Mutating an antibody Fv against a carboxymuconolactone decarboxylase-like protein

A helical glutamate stands out at this site, a charged side chain whose close neighbours include a phenylalanine, two leucines and an alanine. It belongs to the target, a bacterial carboxymuconolactone decarboxylase-like domain-containing protein.

The target sequence: MPRQTAPRALTSVAPKLVELTDDVLFGDVWERTELSPRDRSLVTVTALAALYRTEQLGFHLELALANGLTKEELGEALTHLAFYAGWPSAMTAVAQLKSIAEEPEGPNS

The starting antibody Fv: VH: QVQLVQSGAEVKKPGASVKVSCKASGYTSTDFFINWVRQAPRQGLEWMGMIYFQNGYTRYAQKFKDRVTMTRDTSTSTVYMELSSLRSEDTAVYYCARTPVKDEFYLTEYWGQGTLVTVSS VL: DIVMTQTPLSLSVTPGQPASISCRSSESLLSSGGNSRLYWYLHKPGQPPQLLIYLVSNLYSGVPDRFSGSGSGTDFTLKISRVEAEDVGVYYCMQFSNLRATFGGGTKVEIK

A model of the two together, with the target as the first chain:
Amino acid sequence: MPRQTAPRALTSVAPKLVELTDDVLFGDVWERTELSPRDRSLVTVTALAALYRTEQLGFHLELALANGLTKEELGEALTHLAFYAGWPSAMTAVAQLKSIAEEPEGPNS
Amino acid sequence: QVQLVQSGAEVKKPGASVKVSCKASGYTSTDFFINWVRQAPRQGLEWMGMIYFQNGYTRYAQKFKDRVTMTRDTSTSTVYMELSSLRSEDTAVYYCARTPVKDEFYLTEYWGQGTLVTVSS
Amino acid sequence: DIVMTQTPLSLSVTPGQPASISCRSSESLLSSGGNSRLYWYLHKPGQPPQLLIYLVSNLYSGVPDRFSGSGSGTDFTLKISRVEAEDVGVYYCMQFSNLRATFGGGTKVEIK
């Protein structure tokens, strides 16, 4: 099966969707100050985890860490989510978080 | 058009520090990492770390974490990489490279011209 | 850190003939979002590195279709179906998992 391509690669099929992603989603909504980038990342990660969108979840977990959410905060959010969105979705998200957030072991550990 | 322009060549003595700059222009969003990658003579490319231009979040390679500091100045659109306690094996060309964070594929497509840092006694 | 091992260290290729470069990671690259974050770069003397292949097998814009990438897990391959003079340089694989990058040791491609 062909892999789903990056959003820019989709321009030939859905140019308006690519434009809206760049200009409206990231260029406007994510820039609005009613929620910080940190809080927006928390909303996005929980929605993607709940909907089992694993291809997009990894990227948004990385963005969440860059926006100032900690491994501990994200772990707690996913733990909370398990009781509302289901245990398997939460566990899958926690496994992705572990691989992204944890530092590799140093030579002497 | 995105461009990354680096500061000029430097000559340093062992034990000193060097601070290389990378000025970014032509971008429309601050949602990108700037990576630092070096190449010592007759050696391969080596990733040193990166900084998120939007807020200064950093991730450093384990080899360099105790000697490297990356900072940014949004008013001048410039990223800095400072390497301390220089040794002769730190002689290399140092590149900055931009990775957008708006798509999940992390394409590092734009690179600076490189900055030669020579460490000699 | 994930170690990337490239073979061979160098290739000397007759123009028009194929070339194949192998890259092996010390850990599986399958975990982040279902996509392996594996890239191929060409570094020519006097120039910055240039991106050829992203996410294992996707050809970057402007790169000739004689280049292709494949692989999964820990084993990845770059192929050049017909090497041309402009393909000379050092090829690197790079992984970018868990917000950390590492490069392979490089494969120098020369024309015989």
């Amino acid at each position: 099966m062909p892999r789903q391509t990056a959003p820019r690669a989709l321009t030939s099929v859905a140019p308006k969707l690519v434009e809206l992603t760049d200009d409206v989603l990231f260029g406007d909504v994510w820039e609005r100050t009613e929620l910080s980038p940190r809080d927006r990342s928390l909303v996005t990660v929980t929605a993607l985890a709940a909907l089992y969108r694993t291809e997009q979840l990894g990227f948004h977990l990385e963005l969440a860490l860059a926006n100032g959410l900690t491994k501990e905060e994200l772990g707690e959010a996913l733990t909370h989510l398990a009781f509302y969105a289901g245990w398997p979705s939460a566990m899958t998200a926690v496994a992705q978080l572990k691989s992204i957030a944890e530092e590799p072991e140093g030579p002497n550990s | 058009q995105v461009q990354l322009v680096q500061s000029g060549a430097e000559v340093k003595k062992p034990g000193a520090s060097v601070k290389v700059s990378c000025k970014a222009s032509g971008y429309t969003s601050t949602d990108f990492f700037i990576n630092w990658v070096r190449q010592a003579p007759r050696q391969g490319l080596e990733w040193m770390g990166m900084i998120y231009f939007q807020n200064g979040y950093t991730r450093y390679a384990q080899k360099f974490k105790d000697r490297v500091t990356m900072t940014r100045d949004t008013s001048t659109s410039t990223v800095y990489m400072e390497l301390s306690s220089l040794r002769s094996e730190d002689t290399a060309v140092y590149y900055c490279a931009r990775t957008p964070v708006k798509d999940e594929f992390y394409l590092t497509e734009y690179w600076g011209q490189g900055t030669l840092v020579t460490v000699s006694s | 850190d994930i170690v990337m091992t490239q073979t061979p260290l160098s290739l000397s290729v007759t123009p028009g003939q194929p070339a194949s470069i192998s890259c092996r990671s010390s850990e599986s690259l399958l975990s982040s979002g279902g996509n392996s974050r594996l890239y191929w770069y060409l570094h020519k003397p006097g120039q910055p590195p240039q991106l050829l292949i992203y996410l294992v097998s996707n050809l970057y814009s402007g790169v000739p279709d004689r280049f292709s990438g494949s692989g999964s897990g820990t084993d990845f391959t770059l192929k050049i179906s017909r090497v041309e003079a402009e393909d000379v340089g050092v090829y690197y694989c790079m992984q970018f998992s868990n917000l950390r990058a590492t490069f392979g040791g490089g494969t120098k491609v020369e024309i015989k």

Antibody residues carry H: for the heavy chain or L: for the light chain, and target residues have no prefix. Numbering runs sequentially along each chain. All structures and outcomes here are computed, and none comes from a binding experiment.

At the start, that glutamate, E62, meets L:R37, L:L99 and H:Y106. CDR-H3 rests against F59 and F26, CDR-H2 covers L65 and A66, and CDR-L3 reaches S99, I100, E103 and P104. Each mutant is compared with the parent, meaning the best design so far.

L:S31F, in CDR-L1, is predicted to be harmless but no improvement, so the parent stays. The serine has no stable contact to lose. The mutant cannot be placed reliably on the target, which leaves the role of the new ring unknown.

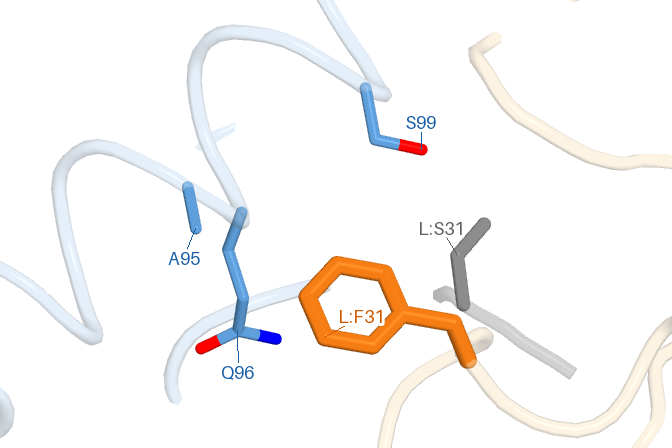
L:S31F with the old side chain in gray, the new one in orange, and target residues A95, Q96 and S99 in blue. Each close-up shows one of several predicted models, with close polar atoms joined by dashes; the text counts only contacts that most of the models share.

With H:N55S, in CDR-H2, predicted affinity rises sharply, and this mutant becomes the parent. Asparagine and serine both hydrogen bond to the backbone of A66, so the contacts alone do not explain the gain. Possibly the shorter serine makes the same bond while letting the loop sit more comfortably against the helix.

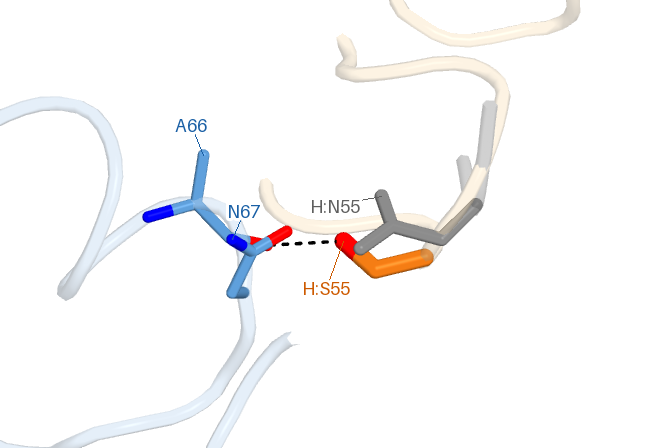
H:N55S beside target residues A66 and N67.

H:R59L + L:S32L is predicted to be very harmful. In the parent, H:R59 of CDR-H2 hydrogen bonds to the backbone of I100, and L:S32 of CDR-L1 has a backbone hydrogen bond with T54. The mutant has no dependable binding geometry. Leucine cannot replace arginine as a donor and may crowd the serine's spot, but either mutation could be responsible.

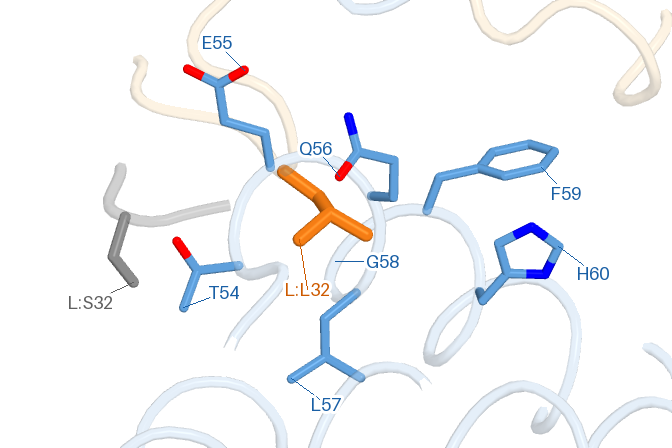
L:S32L overlaid on the parent's pose, with target residues T54 through H60.

L:R37V, in CDR-L1, makes predicted affinity fall steeply. The arginine forms a salt bridge with E62, and with valine no convincing complex emerges. A short hydrocarbon has neither the reach nor the charge to pair with a carboxylate, so E62 probably loses a partner it needs inside the interface.

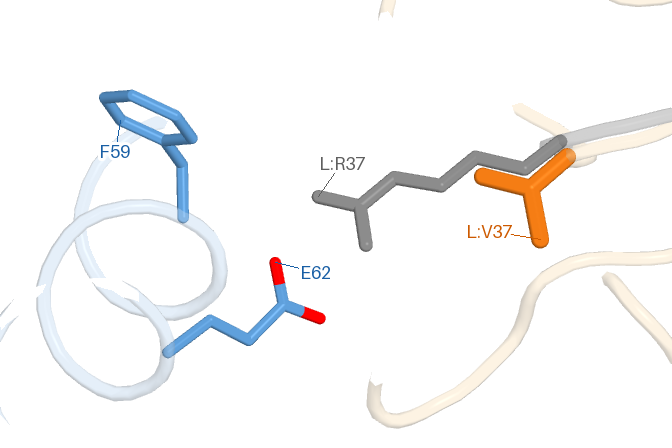
L:R37V laid onto the parent's pose, near target residues F59 and E62.

H:P100L, in CDR-H3, leaves predicted affinity about level and is not kept. Neither residue holds a contact with the target, yet the pose shifts. H:K102 loses its packing against F26 and its salt bridge with E31, while H:D103 settles against T21 and F26, close to the like-charged D22. These gains and losses seem to cancel.

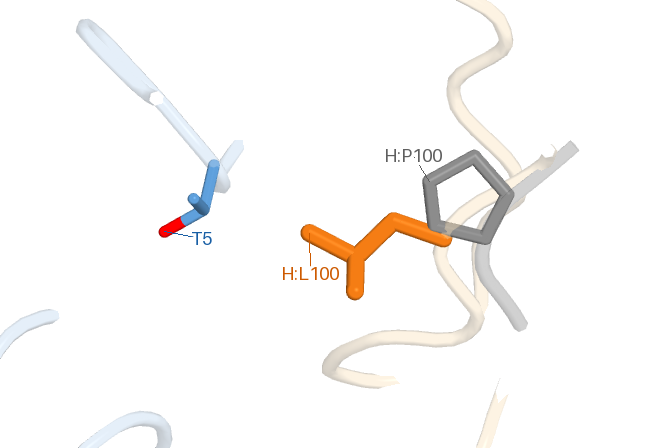
H:P100L shown with target residue T5.

For L:L99Y, in CDR-L3, the prediction is a large fall in affinity. The leucine lies against E62 and I100, whereas the tyrosine mutant finds no trustworthy placement. A likely reason is that the space between these two helical residues fits leucine but not a longer, rigid ring with a polar tip.

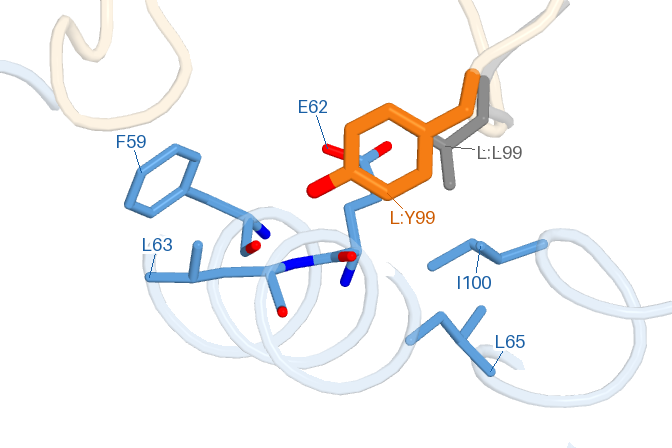
L:L99Y overlaid on the parent's pose, among target residues F59, E62, L63, L65 and I100.

H:S55G is predicted to be harmful, so the serine stays. Glycine gives up the hydrogen bond to the A66 backbone, and a new one from L:S32 to Q96 apparently does not compensate. Taken together, asparagine, serine and glycine suggest that this CDR-H2 position does best with a small side chain that keeps a polar group for that bond.

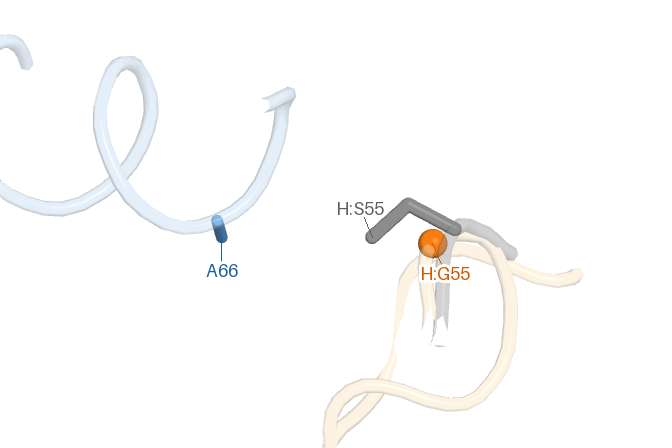
H:S55G next to target residue A66.

L:G33L + L:L99I makes predicted affinity fall a long way. In the parent, L:G33 of CDR-L1 grazes T54, E55, Q56, G58 and Q96, while L:L99 leans on E62 and I100. The mutant's contacts are too uncertain to read. A side chain may not fit at the glycine, or isoleucine's branch near the backbone may spoil the leucine's fit; the pair cannot separate these ideas.

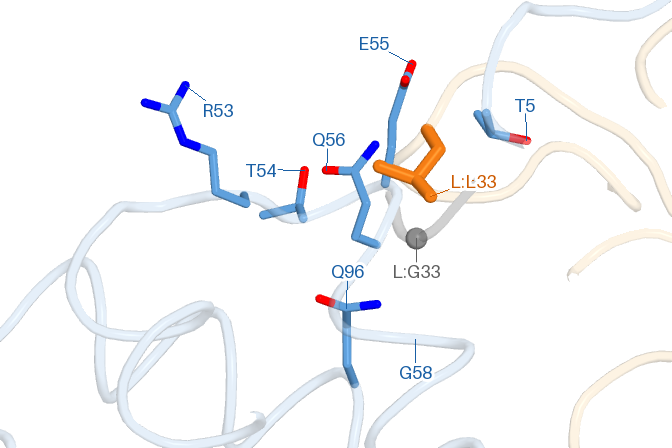
L:G33L laid onto the parent's pose, with target residues including T54, E55, Q56, G58 and Q96.

L:L55V, in CDR-L2, is predicted to be harmless, with no gain to carry forward. Neither leucine nor valine engages the target consistently, which probably explains the indifference. Elsewhere H:D103 picks up a contact with A6, to no evident benefit.

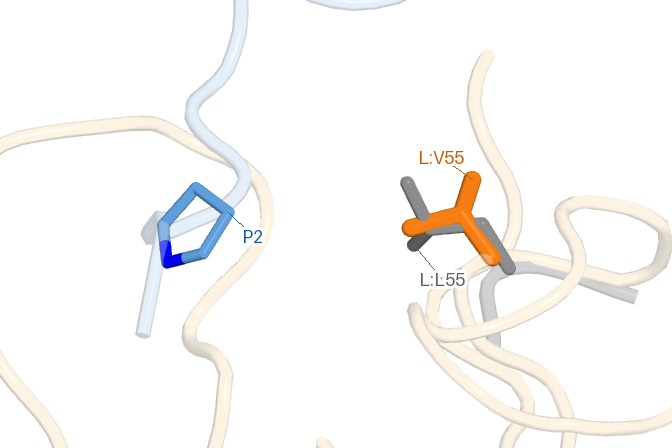
L:L55V shown with target residue P2.

The pair L:G33Y + L:N98I is predicted to be strongly harmful. L:N98, in CDR-L3, hydrogen bonds to the S99 backbone and nestles against S99 and I100. An isoleucine side chain cannot make that bond, and tyrosine adds a large ring where glycine already skims the target. Either could explain why the mutant lacks a well-defined binding mode.

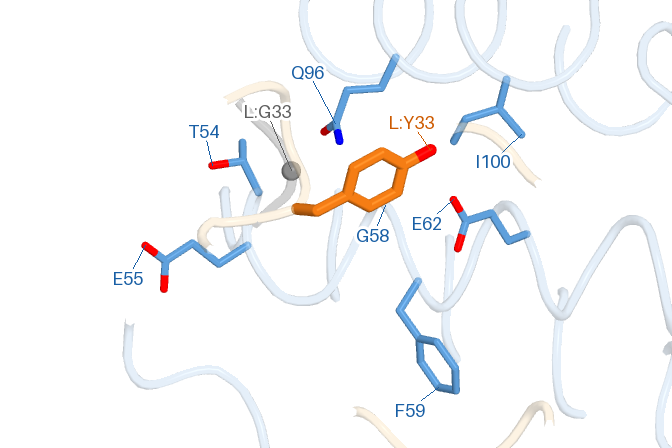
L:G33Y overlaid on the parent's pose, with target residues including T54, E55, G58 and Q96.

With H:Q54M, in CDR-H2, predicted affinity hardly moves, and the parent is retained. Glutamine only brushes P37 and N67, while methionine packs against P37. Its nonpolar chain suits a proline ring, but this added contact seems to count for little.

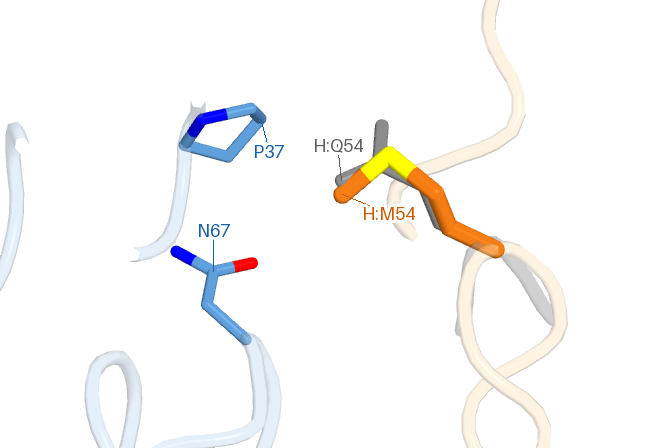
H:Q54M beside target residues P37 and N67.

H:R59Y brings a severe fall in predicted affinity. It removes the arginine that hydrogen bonds to the I100 backbone, and the resulting complex cannot be modelled with confidence. Tyrosine can donate a hydrogen bond too, but presumably lacks the flexible reach or charge needed here. This single mutation also makes H:R59L a plausible contributor to the earlier double mutant's loss.

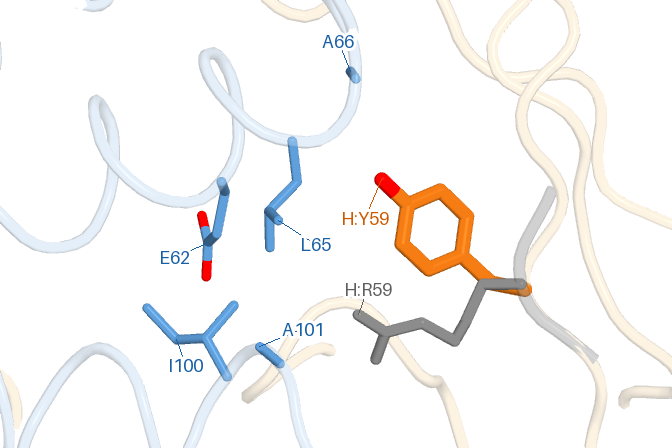
H:R59Y laid onto the parent's pose, near target residues E62, L65, A66, I100 and A101.

H:E104A + L:G33D is predicted to do substantial harm. Alanine trims a CDR-H3 side chain that lies against F59, while aspartate puts bulk and negative charge where glycine lightly touches E55 and its neighbours. With no reliable pose, the cause stays open. Each of these replacements of L:G33 comes with a second mutation, so the case for glycine is only suggestive.

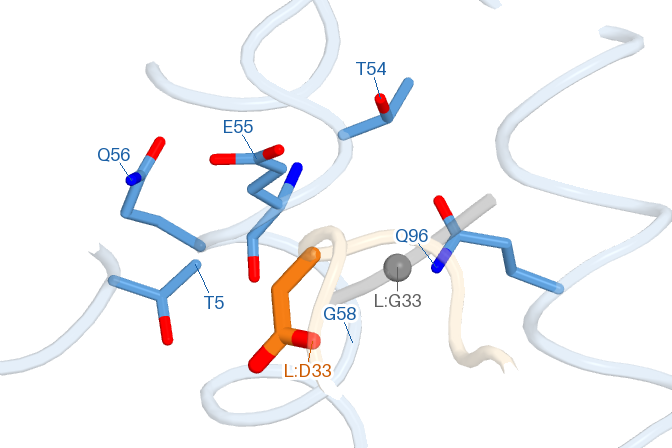
L:G33D overlaid on the parent's pose, with target residues T5, T54, E55, Q56, G58 and Q96.

H:K102S + H:D103E, both in CDR-H3, is predicted to be very helpful and becomes the parent. The lysine's contact with F26 and salt bridge with E31 disappear, and serine only grazes Q4, T5 and F59. Where the aspartate scarcely reaches F59, however, H:E103 packs against T5, P7 and F59 and forms a main-chain hydrogen bond with the T5 backbone.

The pose shifts as well. H:V2 gains packing with M1, H:F33 with A66 and H:E104 with P7, while H:E104 and H:Y106 lose theirs with F59. Glutamate's extra methylene may supply useful reach while the smaller serine lets the loop settle against the target's N-terminal segment, though neither mutation can be credited alone.

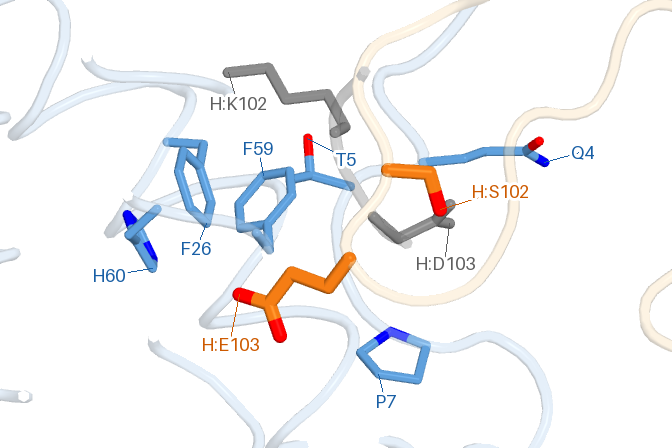
H:K102S + H:D103E with the old binder laid onto the new pose, showing target residues Q4, T5, P7, F26, F59 and H60.

H:Y57E + H:V101Y is predicted to be severely harmful. In the parent, H:Y57 of CDR-H2 covers L65 and A66, and H:V101 of CDR-H3 sits against F59 and L63. The mutant yields no credible pose. Glutamate brings a charge to a nonpolar patch, and tyrosine may be too large for the valine's space, so either or both could be at fault.

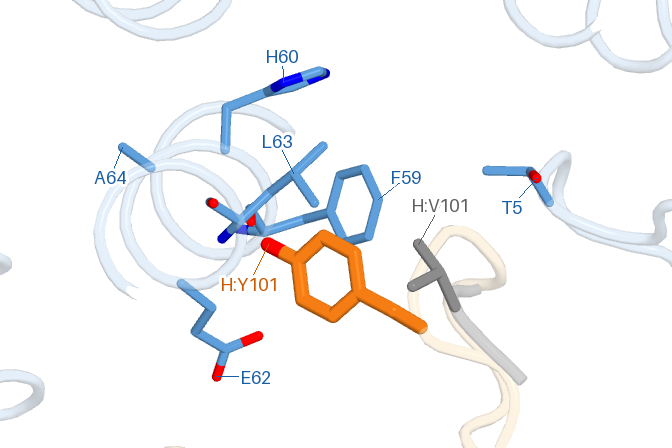
H:V101Y laid onto the parent's pose, with target residues T5, F59, H60, E62, L63 and A64.

With H:D31G, in CDR-H1, predicted affinity falls, so the aspartate is kept. In the starting design it sits near the like-charged E31, but in the current parent it forms a salt bridge with R3. Glycine loses that pairing, H:F33 comes off A66, and new packing between H:S102 and T5 appears too little to compensate. A charge that looks like a liability in one pose can be useful in another.

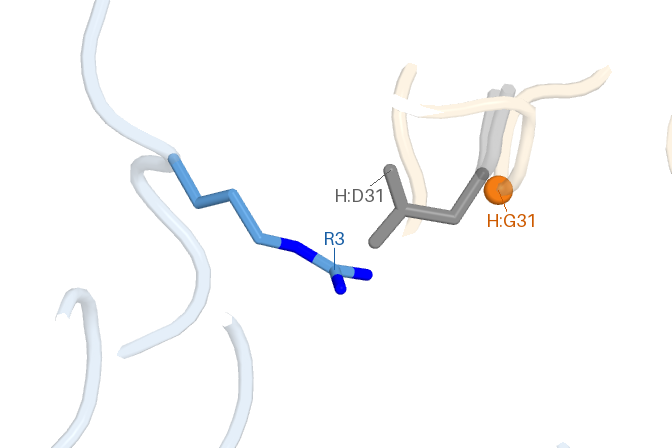
H:D31G beside target residue R3.

The best design overall carries H:N55S + H:K102S + H:D103E. Its predicted affinity is far above that of the start, and its interface is modelled with moderate confidence.

The final antibody Fv: VH: QVQLVQSGAEVKKPGASVKVSCKASGYTSTDFFINWVRQAPRQGLEWMGMIYFQSGYTRYAQKFKDRVTMTRDTSTSTVYMELSSLRSEDTAVYYCARTPVSEEFYLTEYWGQGTLVTVSS VL: DIVMTQTPLSLSVTPGQPASISCRSSESLLSSGGNSRLYWYLHKPGQPPQLLIYLVSNLYSGVPDRFSGSGSGTDFTLKISRVEAEDVGVYYCMQFSNLRATFGGGTKVEIK

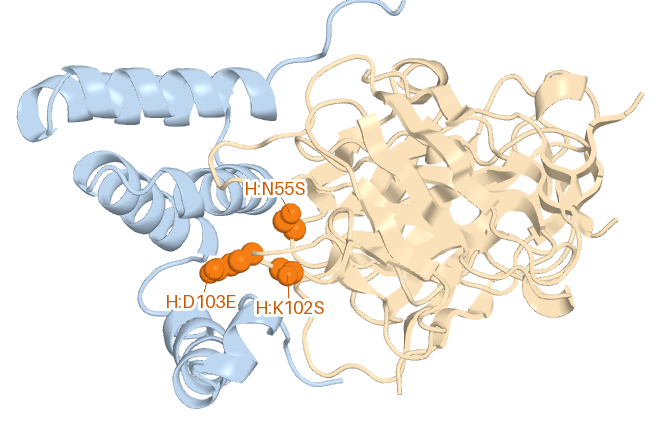
The whole final complex, with the target in pale blue, the antibody in pale orange, and the side chains that differ from the start as orange spheres.

Against this target, the predictions favor a long, positive side chain at L:R37 to pair with E62, a leucine at L:L99 to lie beside that glutamate, and an arginine at H:R59 to reach the I100 backbone. They favor a small polar side chain at H:S55 for the A66 backbone, the H:S102 and H:E103 combination near T5, P7 and F59, and an acid at H:D31 facing R3.

They argue against aromatic replacements for L:L99 or H:R59, and against stripping the polar groups from L:R37, H:S55 or H:D31. Less certainly, because the evidence comes from double mutants, they favor leaving L:G33 without a side chain, keeping the amide of L:N98 by S99, and keeping the ring of H:Y57 and the compact H:V101 on the nonpolar residues around E62. Extra hydrophobic character at the loosely engaged L:S31, H:Q54 or H:P100 brings no predicted gain.